# Designing a nanobody against an Aeromonas tetratricopeptide repeat protein

Target, a tetratricopeptide repeat protein from Aeromonas (possibly one domain): MPGRVILGGLLACLVSGALAQETVRPVPWLLEQVRIGEARGREDLVSNSLYSLSLVEPDHPELLAAQARQALRQGKTREAGALLARLGKQDPDSALYRQGMANLALNEPARRQQLQ

Starting nanobody, numbered sequentially along the chain: QVQLQESGGGLVQPGGSLRLSCAASGSISSNFIMGWYRQTPGNQRELVATINNFGIAYYADSLKGRFTISRENAENTVYLQMNSLKPEDTAIYYCKYVQWTPSFGPDEYWGQGTQVTVSS

This is the structural model for those sequences.
Amino acid sequence: MPGRVILGGLLACLVSGALAQETVRPVPWLLEQVRIGEARGREDLVSNSLYSLSLVEPDHPELLAAQARQALRQGKTREAGALLARLGKQDPDSALYRQGMANLALNEPARRQQLQ
Amino acid sequence: QVQLQESGGGLVQPGGSLRLSCAASGSISSNFIMGWYRQTPGNQRELVATINNFGIAYYADSLKGRFTISRENAENTVYLQMNSLKPEDTAIYYCKYVQWTPSFGPDEYWGQGTQVTVSS
Repeated sequence: MPGRVILGGLLACLVSGALAQETVRPVPWLLEQVRIGEARGREDLVSNSLYSLSLVEPDHPELLAAQARQALRQGKTREAGALLARLGKQDPDSALYRQGMANLALNEPARRQQLQ
Repeated sequence: QVQLQESGGGLVQPGGSLRLSCAASGSISSNFIMGWYRQTPGNQRELVATINNFGIAYYADSLKGRFTISRENAENTVYLQMNSLKPEDTAIYYCKYVQWTPSFGPDEYWGQGTQVTVSS
């Protein structure tokens, strides 16, 4: 069983000056934080959340896809390709894999030429 | 360069409590995760708990809510409160610091470890 994520942050500490903890299911919650970070352009939240998710489920397909999206935003096309290769090995027919490969192709000059 | 200073370990009887602390200094990023791992002889280091700069904590399932990780807001120090200690909690406890800069990450750093011994 994956571990538990406990929200002990700003909401509780600001009021009491002590820890307050709420239990959440870690994988869906971490994936939501990644979604929020990506939508808001908060790469600090994305990096932090992806690292935390990797501690819980290192081979989760949503994790691999999000890591590849982050790598592409950072111009790291080789790293994105390696992450997508891992995702494709799990399930080459998945929408996550196929979307990721399409995005990779758009960010590589040789592959963009192939799509013309 | 990041340096980590751990303290708070020691000998305690079963059922007792200890509070570990870890202070990070040096080239500290605003985007980080700090945490604790532990290691018994002959085994690999095992995750205990992490907390990030947003205050979000994660705990390994094996700890069953006996341990609490915390940090002070705006502090580079994290604490591990260990309650209801059992002999199987005997280990070297290592602080780990992970950070990101705009150009690179994750950069990982380890403390030297502090011994916790739970024995009657």

All structures and binding effects here are computed rather than measured.

## Design 1

Q: The binder's P102, in CDR3, has no steady target contact. Is P102->D predicted to give the target a stronger partner than the starting nanobody?

A: Yes, a stronger partner, and it becomes the running best. The binder settles differently, but D102 has no lasting contact either, so its contacts don't explain the gain.

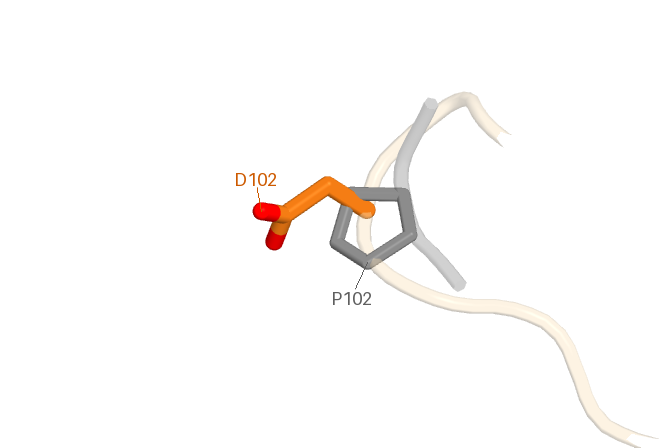
P102->D, with no target residue close enough to draw; close-ups show old side chains in gray, new ones in orange and target residues in blue. Throughout, dashed lines are the polar contacts of just the one model drawn; only those that persist from model to model count as bonds in the text.

## Design 2

Q: In CDR2, G55 shares a backbone hydrogen bond with target G8, while Y58 bonds to the backbone of target M1 and G3 and lies against G3, R4 and V56. Is the predicted effect of G55->S/Y58->D on affinity enhancing, neutral or detrimental?

A: Strongly detrimental. No reliable complex emerges. Burying a charge near target V56 may be costly, though losing glycine's flexibility could also matter.

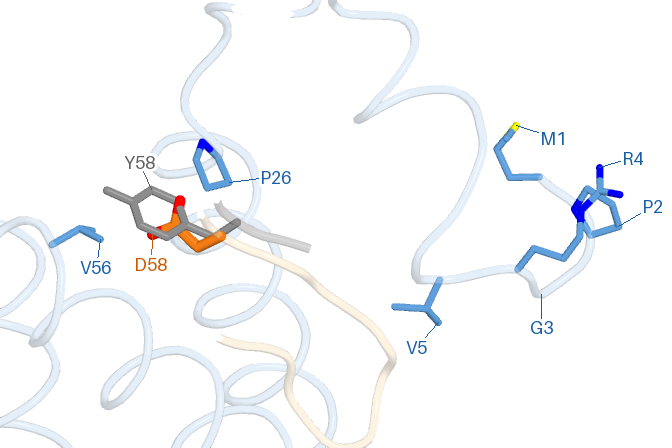
Y58->D, with target M1, G3, R4 and V56.

## Design 3

Q: The backbone of F32 in CDR1 hydrogen-bonds to target N48, which N52 in CDR2 both bonds to and touches. How would you characterise predicted binding after F32->Y/N52->P?

A: Greatly impaired, with no dependable placement of the binder. Proline lacks asparagine's amide and constrains the backbone, making it a plausible but unisolated cause.

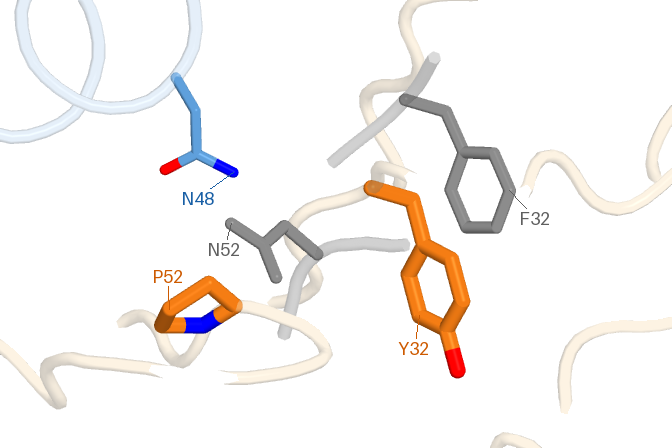
N52->P and F32->Y, with target N48.

## Design 4

Q: N31 in CDR1 touches target D44 and hydrogen-bonds to its backbone and to N48; I56 in CDR2 meets target L7 and W29. Should N31->H/I56->L make a stronger partner than the running best?

A: No, a much weaker one is predicted. H31 still touches D44 but loses both bonds. L56 meets W29 and L30, and in the shifted pose binder Y58 releases G3 and R4. Histidine may fit the polar site less well than asparagine.

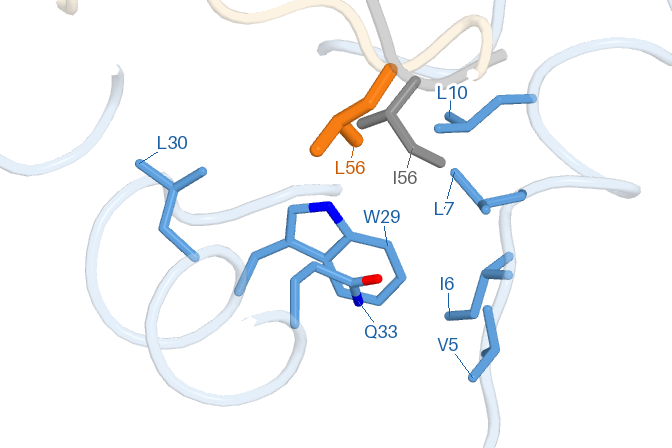
I56->L, with target L7, W29 and L30.

## Design 5

Q: In CDR2, F54 rests against target L45 and N48, and A57 shares a backbone hydrogen bond with target I6. How would you classify the computed effect of F54->L/A57->L on affinity?

A: Strongly detrimental. L54 only grazes L45, and L57 brushes target V5 and R25 without the backbone bond. Leucine may cover too little of the surface that phenylalanine occupied, but both positions lose contact.

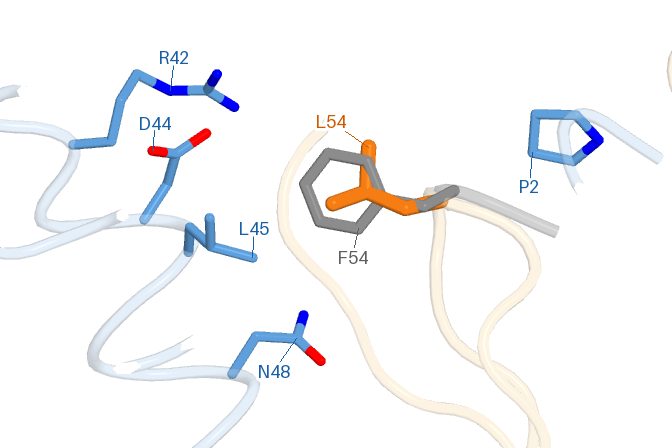
F54->L, with target D44, L45 and N48.

## Design 6

Q: In CDR2, I56 contacts target L7 and W29, while Y58 engages target M1, G3, R4 and V56. What binding outcome is expected from I56->R/Y58->V?

A: Improved binding is predicted, and both mutations enter the running best. R56 lies against W29, and V58 lightly meets target L30, S52 and V56. The binder moves, and its A57 and Y59 release target I6 and R4. Trading the target's N-terminal stretch for its helical surface may help, though neither mutation is tested alone.

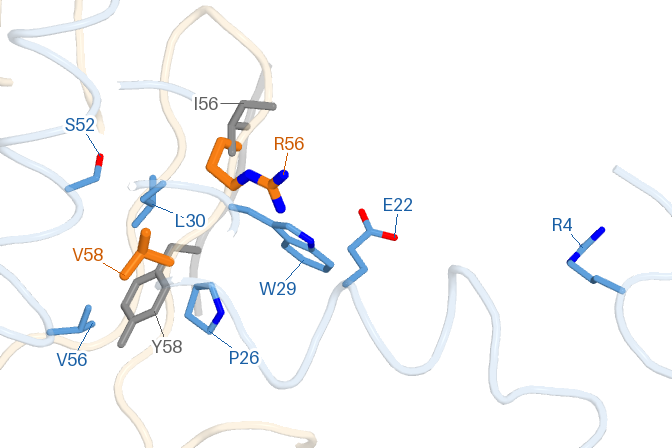
Y58->V and I56->R, with target W29, L30, S52 and V56.

## Design 7

Q: F32 in CDR1 bonds through its backbone to target N48, and R56 in CDR2 leans on target W29. Could you check whether F32->L/R56->Y yields a stronger predicted partner than the running best?

A: No, a far weaker one. L32 and Y56 keep only faint contact with N48 and W29, respectively, and the shift separates binder L47 from target L55. The looser fit probably accounts for the loss, and either mutation could cause it.

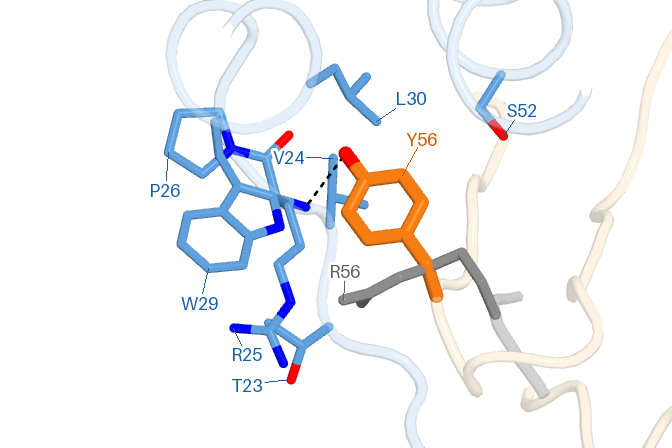
R56->Y, with target P26, W29 and L30.

## Design 8

Q: In CDR3, V98 sits against target Y51, and F104 just brushes target K76. Is V98->L/F104->Y enhancing, neutral or detrimental for modelled affinity?

A: Strongly detrimental. The binder finds no trustworthy position. The longer leucine may crowd Y51, although this pair cannot separate that from the added hydroxyl at 104.

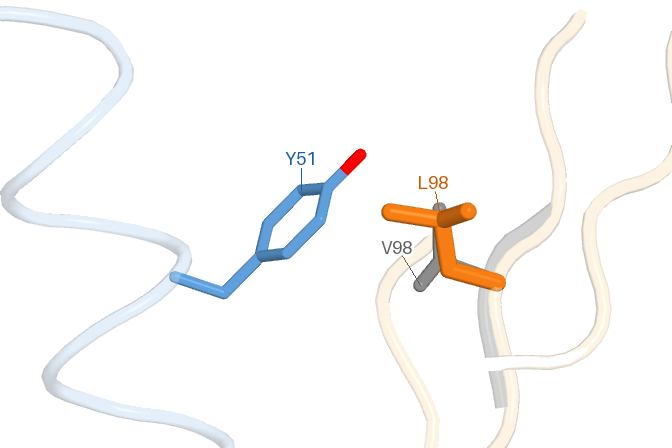
V98->L laid onto the earlier design's pose, with target Y51.

## Design 9

Q: In CDR3, P106 touches target Y51 and E108 hydrogen-bonds to it. Can you characterise the predicted binding of P106->T/E108->L?

A: Severely impaired, with no credible complex. Leucine cannot accept a side-chain hydrogen bond, and threonine lacks proline's rigid ring, so either may loosen the hold on Y51.

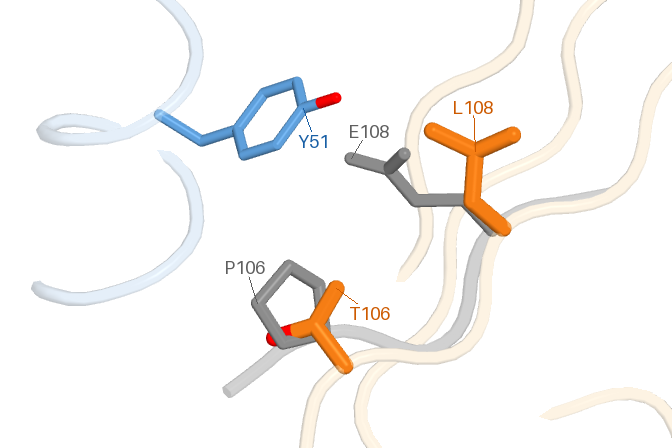
P106->T and E108->L laid onto the earlier design's pose, with target Y51.

## Design 10

Q: In CDR3, S103 has a backbone hydrogen bond with target Q74, and P106 rests against target Y51. Does S103->Y/P106->M give the target a stronger predicted partner than the running best?

A: No, a much weaker one, whose placement is uncertain. Both designs that replace P106 fare badly, suggesting that it shapes the loop, but the bulky tyrosine could also interfere.

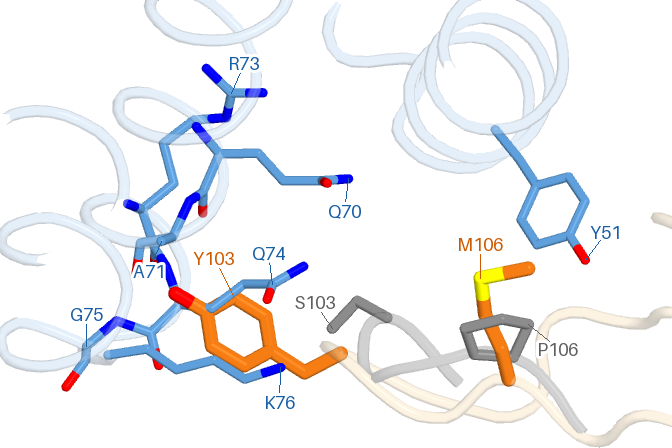
P106->M and S103->Y laid onto the earlier design's pose, with target Y51, Q70 and Q74.

## Design 11

Q: R56 in CDR2 contacts target W29, while G105 in CDR3 has no stable contact. How would you classify the predicted effect of R56->I/G105->D on affinity?

A: Enhancing, and this becomes the running best. The restored I56 nestles among target P26, W29, L30 and Q33, a largely nonpolar patch that plausibly suits isoleucine. D105 has no steady contact, but neighbouring F104 now meets target E43, Q70 and Q74. Either mutation, or both, may be responsible.

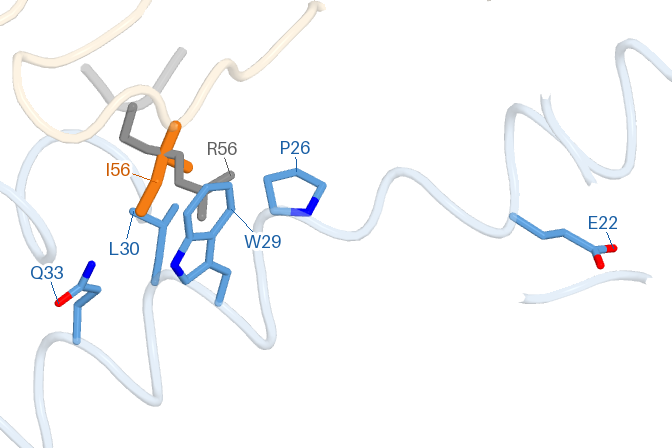
R56->I, with target P26, W29, L30 and Q33.

## Design 12

Q: F104 in CDR3 lies against target E43, Q70 and Q74. What happens to computed binding with F104->Y?

A: It is essentially unchanged, and the running best keeps F104. Tyrosine touches the same residues, so the ring seems to do the work. This points toward V98->L as the trouble in design 8, though the background differs.

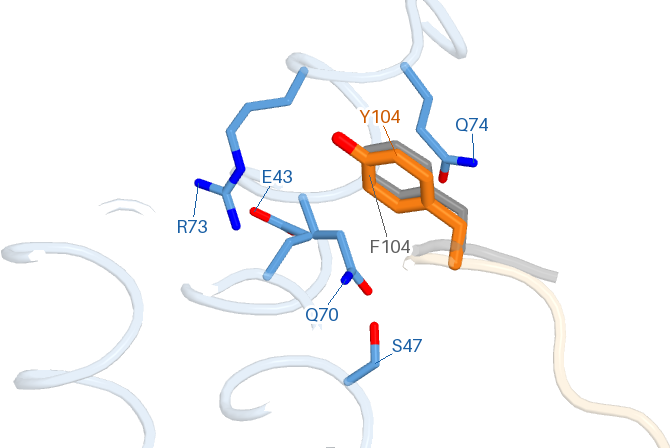
F104->Y, with target E43, Q70 and Q74.

## Design 13

Q: The binder's V58, in CDR2, touches target P26 and V56. Would V58->N be expected to make a stronger partner than the running best?

A: No, a far weaker one is predicted. The pose changes, and N58 hydrogen-bonds to the backbone of target S52 but loses the nonpolar contacts. This lone mutation suggests that the patch prefers a hydrophobic side chain, consistent with aspartate's poor showing in design 2.

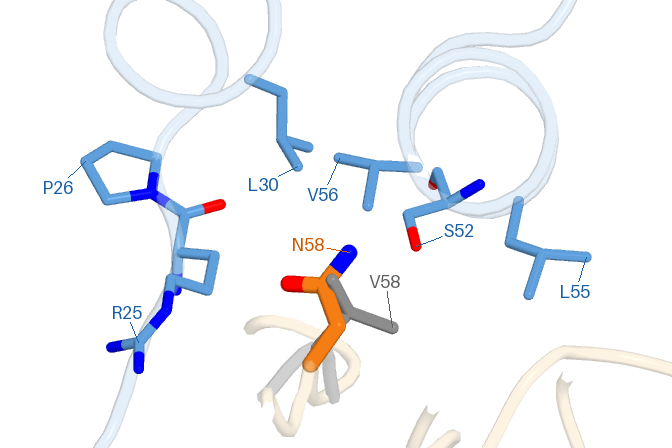
V58->N, with target P26, S52 and V56.

## Design 14

Q: F32 in CDR1 has its backbone bond to target N48, and I56 in CDR2 contacts target P26, W29, L30 and Q33. Is F32->T/I56->W predicted to be enhancing, neutral or detrimental for affinity?

A: About neutral, so the running best stands. T32 preserves the backbone bond, and W56 reaches target R25, W29, Q33 and L45. In the altered pose, binder Y59 meets target V24, E108 lies against Y51, and D105 forms a salt bridge with K76, while F54 leaves N48. Gains and losses may cancel.

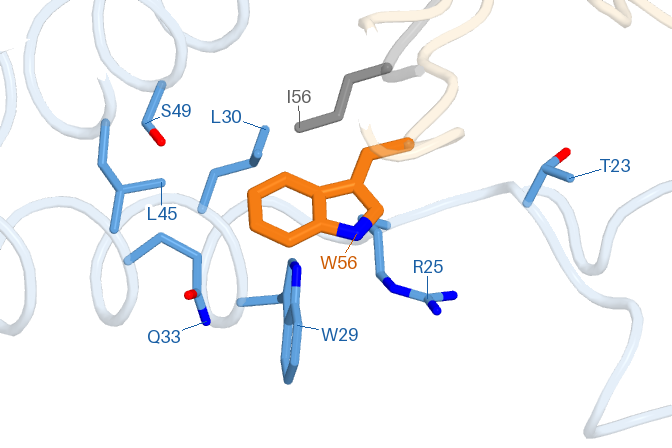
I56->W, with target R25, W29, Q33 and L45.

## Design 15

Q: In CDR3, W100 covers target S47, N48 and Y51, and F104 meets target E43, Q70 and Q74. How would you characterise modelled binding with W100->Y/F104->G?

A: Greatly impaired. Y100 trades Y51 for target D44, and G104 has only a backbone bond with S47. The binder shifts: N31 gains contacts with D44 and N48, and Y37 bonds to Y51, but N52 and F54 lose N48. The new bonds apparently cannot replace the lost aromatic surface.

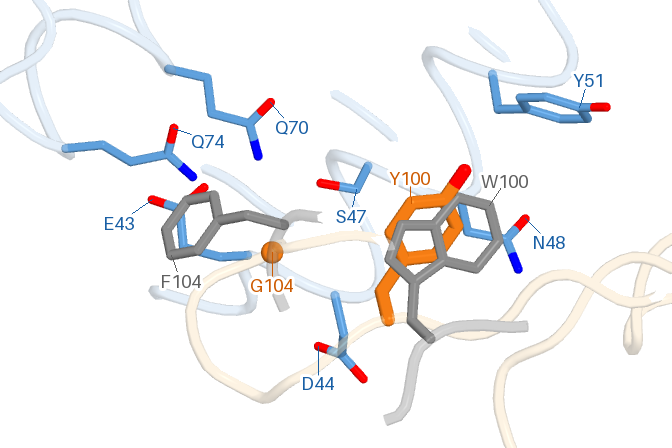
W100->Y and F104->G, with target E43, D44, S47, N48, Y51, Q70 and Q74.

## Design 16

Q: G55 in CDR2 grazes target W29, and W100 in CDR3 contacts target S47, N48 and Y51. Is G55->Y/W100->I a stronger predicted partner than the running best?

A: No, a weaker one. Y55 only skims target Q21. I100 keeps tryptophan's neighbours, but the pose moves and binder F104 exchanges E43, Q70 and Q74 for target A71. Either size change might displace the loops.

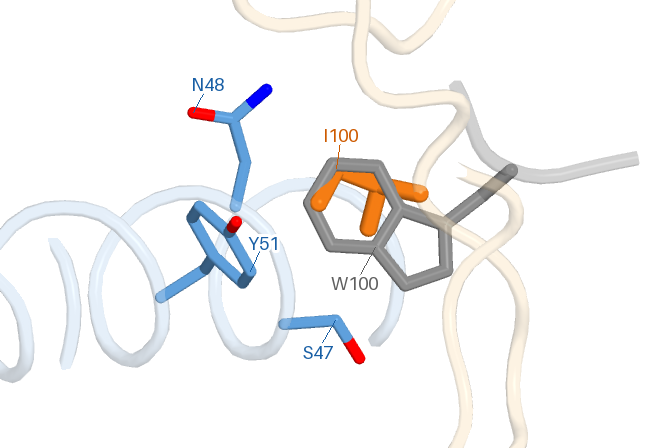
W100->I, with the old binder laid onto the new pose, beside target S47, N48 and Y51.

## Design 17

Q: F54 in CDR2 rests against target L45 and N48, and W100 in CDR3 against S47, N48 and Y51. Where does F54->H/W100->L fall in predicted affinity: enhancing, neutral or detrimental?

A: Strongly detrimental. H54 keeps the same neighbours, while L100 loses S47. After a shift, binder S103 bonds to Q70 and F104 gains A71, but F104 loses E43 and V58 loses P26. Smaller side chains may cover this helix less well, and histidine is also more polar beside L45.

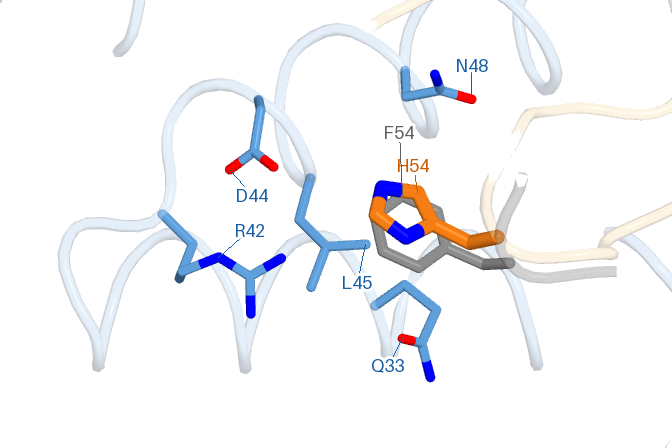
F54->H, with target D44, L45 and N48.

## Design 18

Q: I33 in CDR1 contacts target N48 and Y51, and F104 in CDR3 contacts target E43, Q70 and Q74. What is the predicted binding outcome of I33->S/F104->E?

A: Impaired binding, so the running best stays. S33 touches only Y51, and E104 turns to a salt bridge with target K76. As the pose shifts, binder K96, P106 and E108 all release Y51, which probably costs more than the bridge returns.

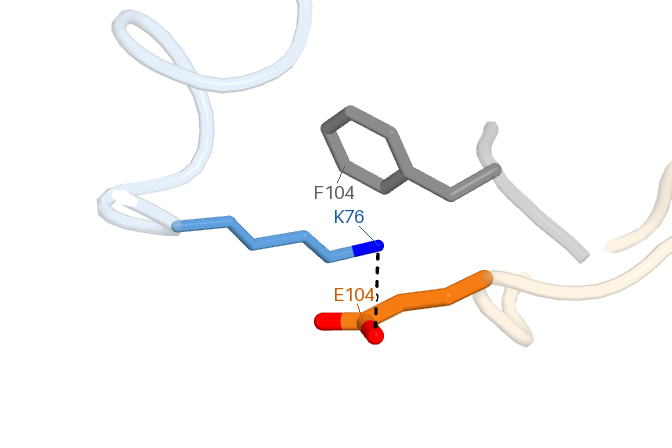
F104->E, with the old binder laid onto the new pose, beside target K76.

## What the target wants

Design 11 is the overall best, with a confidently modelled interface and far better predicted binding than the start. It carries Y58->V/P102->D/G105->D, with position 56 back to isoleucine.

Final nanobody: QVQLQESGGGLVQPGGSLRLSCAASGSISSNFIMGWYRQTPGNQRELVATINNFGIAVYADSLKGRFTISRENAENTVYLQMNSLKPEDTAIYYCKYVQWTDSFDPDEYWGQGTQVTVSS

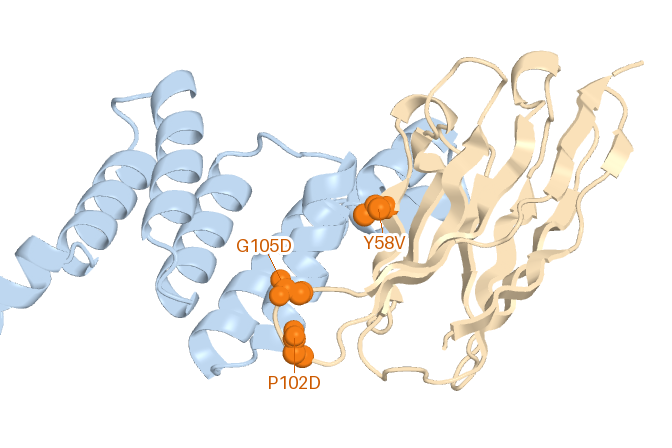
The final complex, with the target pale blue, the binder pale orange and side chains that differ from the start as orange spheres.

The predictions favor enclosing target N48 and Y51. N48 takes hydrogen bonds from binder N31, N52, N53 and the F32 backbone. Y51 has polar partners in K96 and E108, and nonpolar cover from I33, V98, W100 and P106. Every design replacing F54 or W100 fares worse, suggesting a need for large hydrophobic rings, although each includes another mutation.

Around that core, the predictions favor a compact hydrophobic side chain at binder 58 against target P26 and V56, and phenylalanine or tyrosine at 104. Isoleucine suits 56, beside target W29, though that position tolerates some variety. Aspartates at 102 and 105 accompany gains without steady contacts of their own.

The predictions argue against a small polar residue at 58, removing the ring at 104, or trading the hold on N48 and Y51 for a hydrogen bond or salt bridge elsewhere.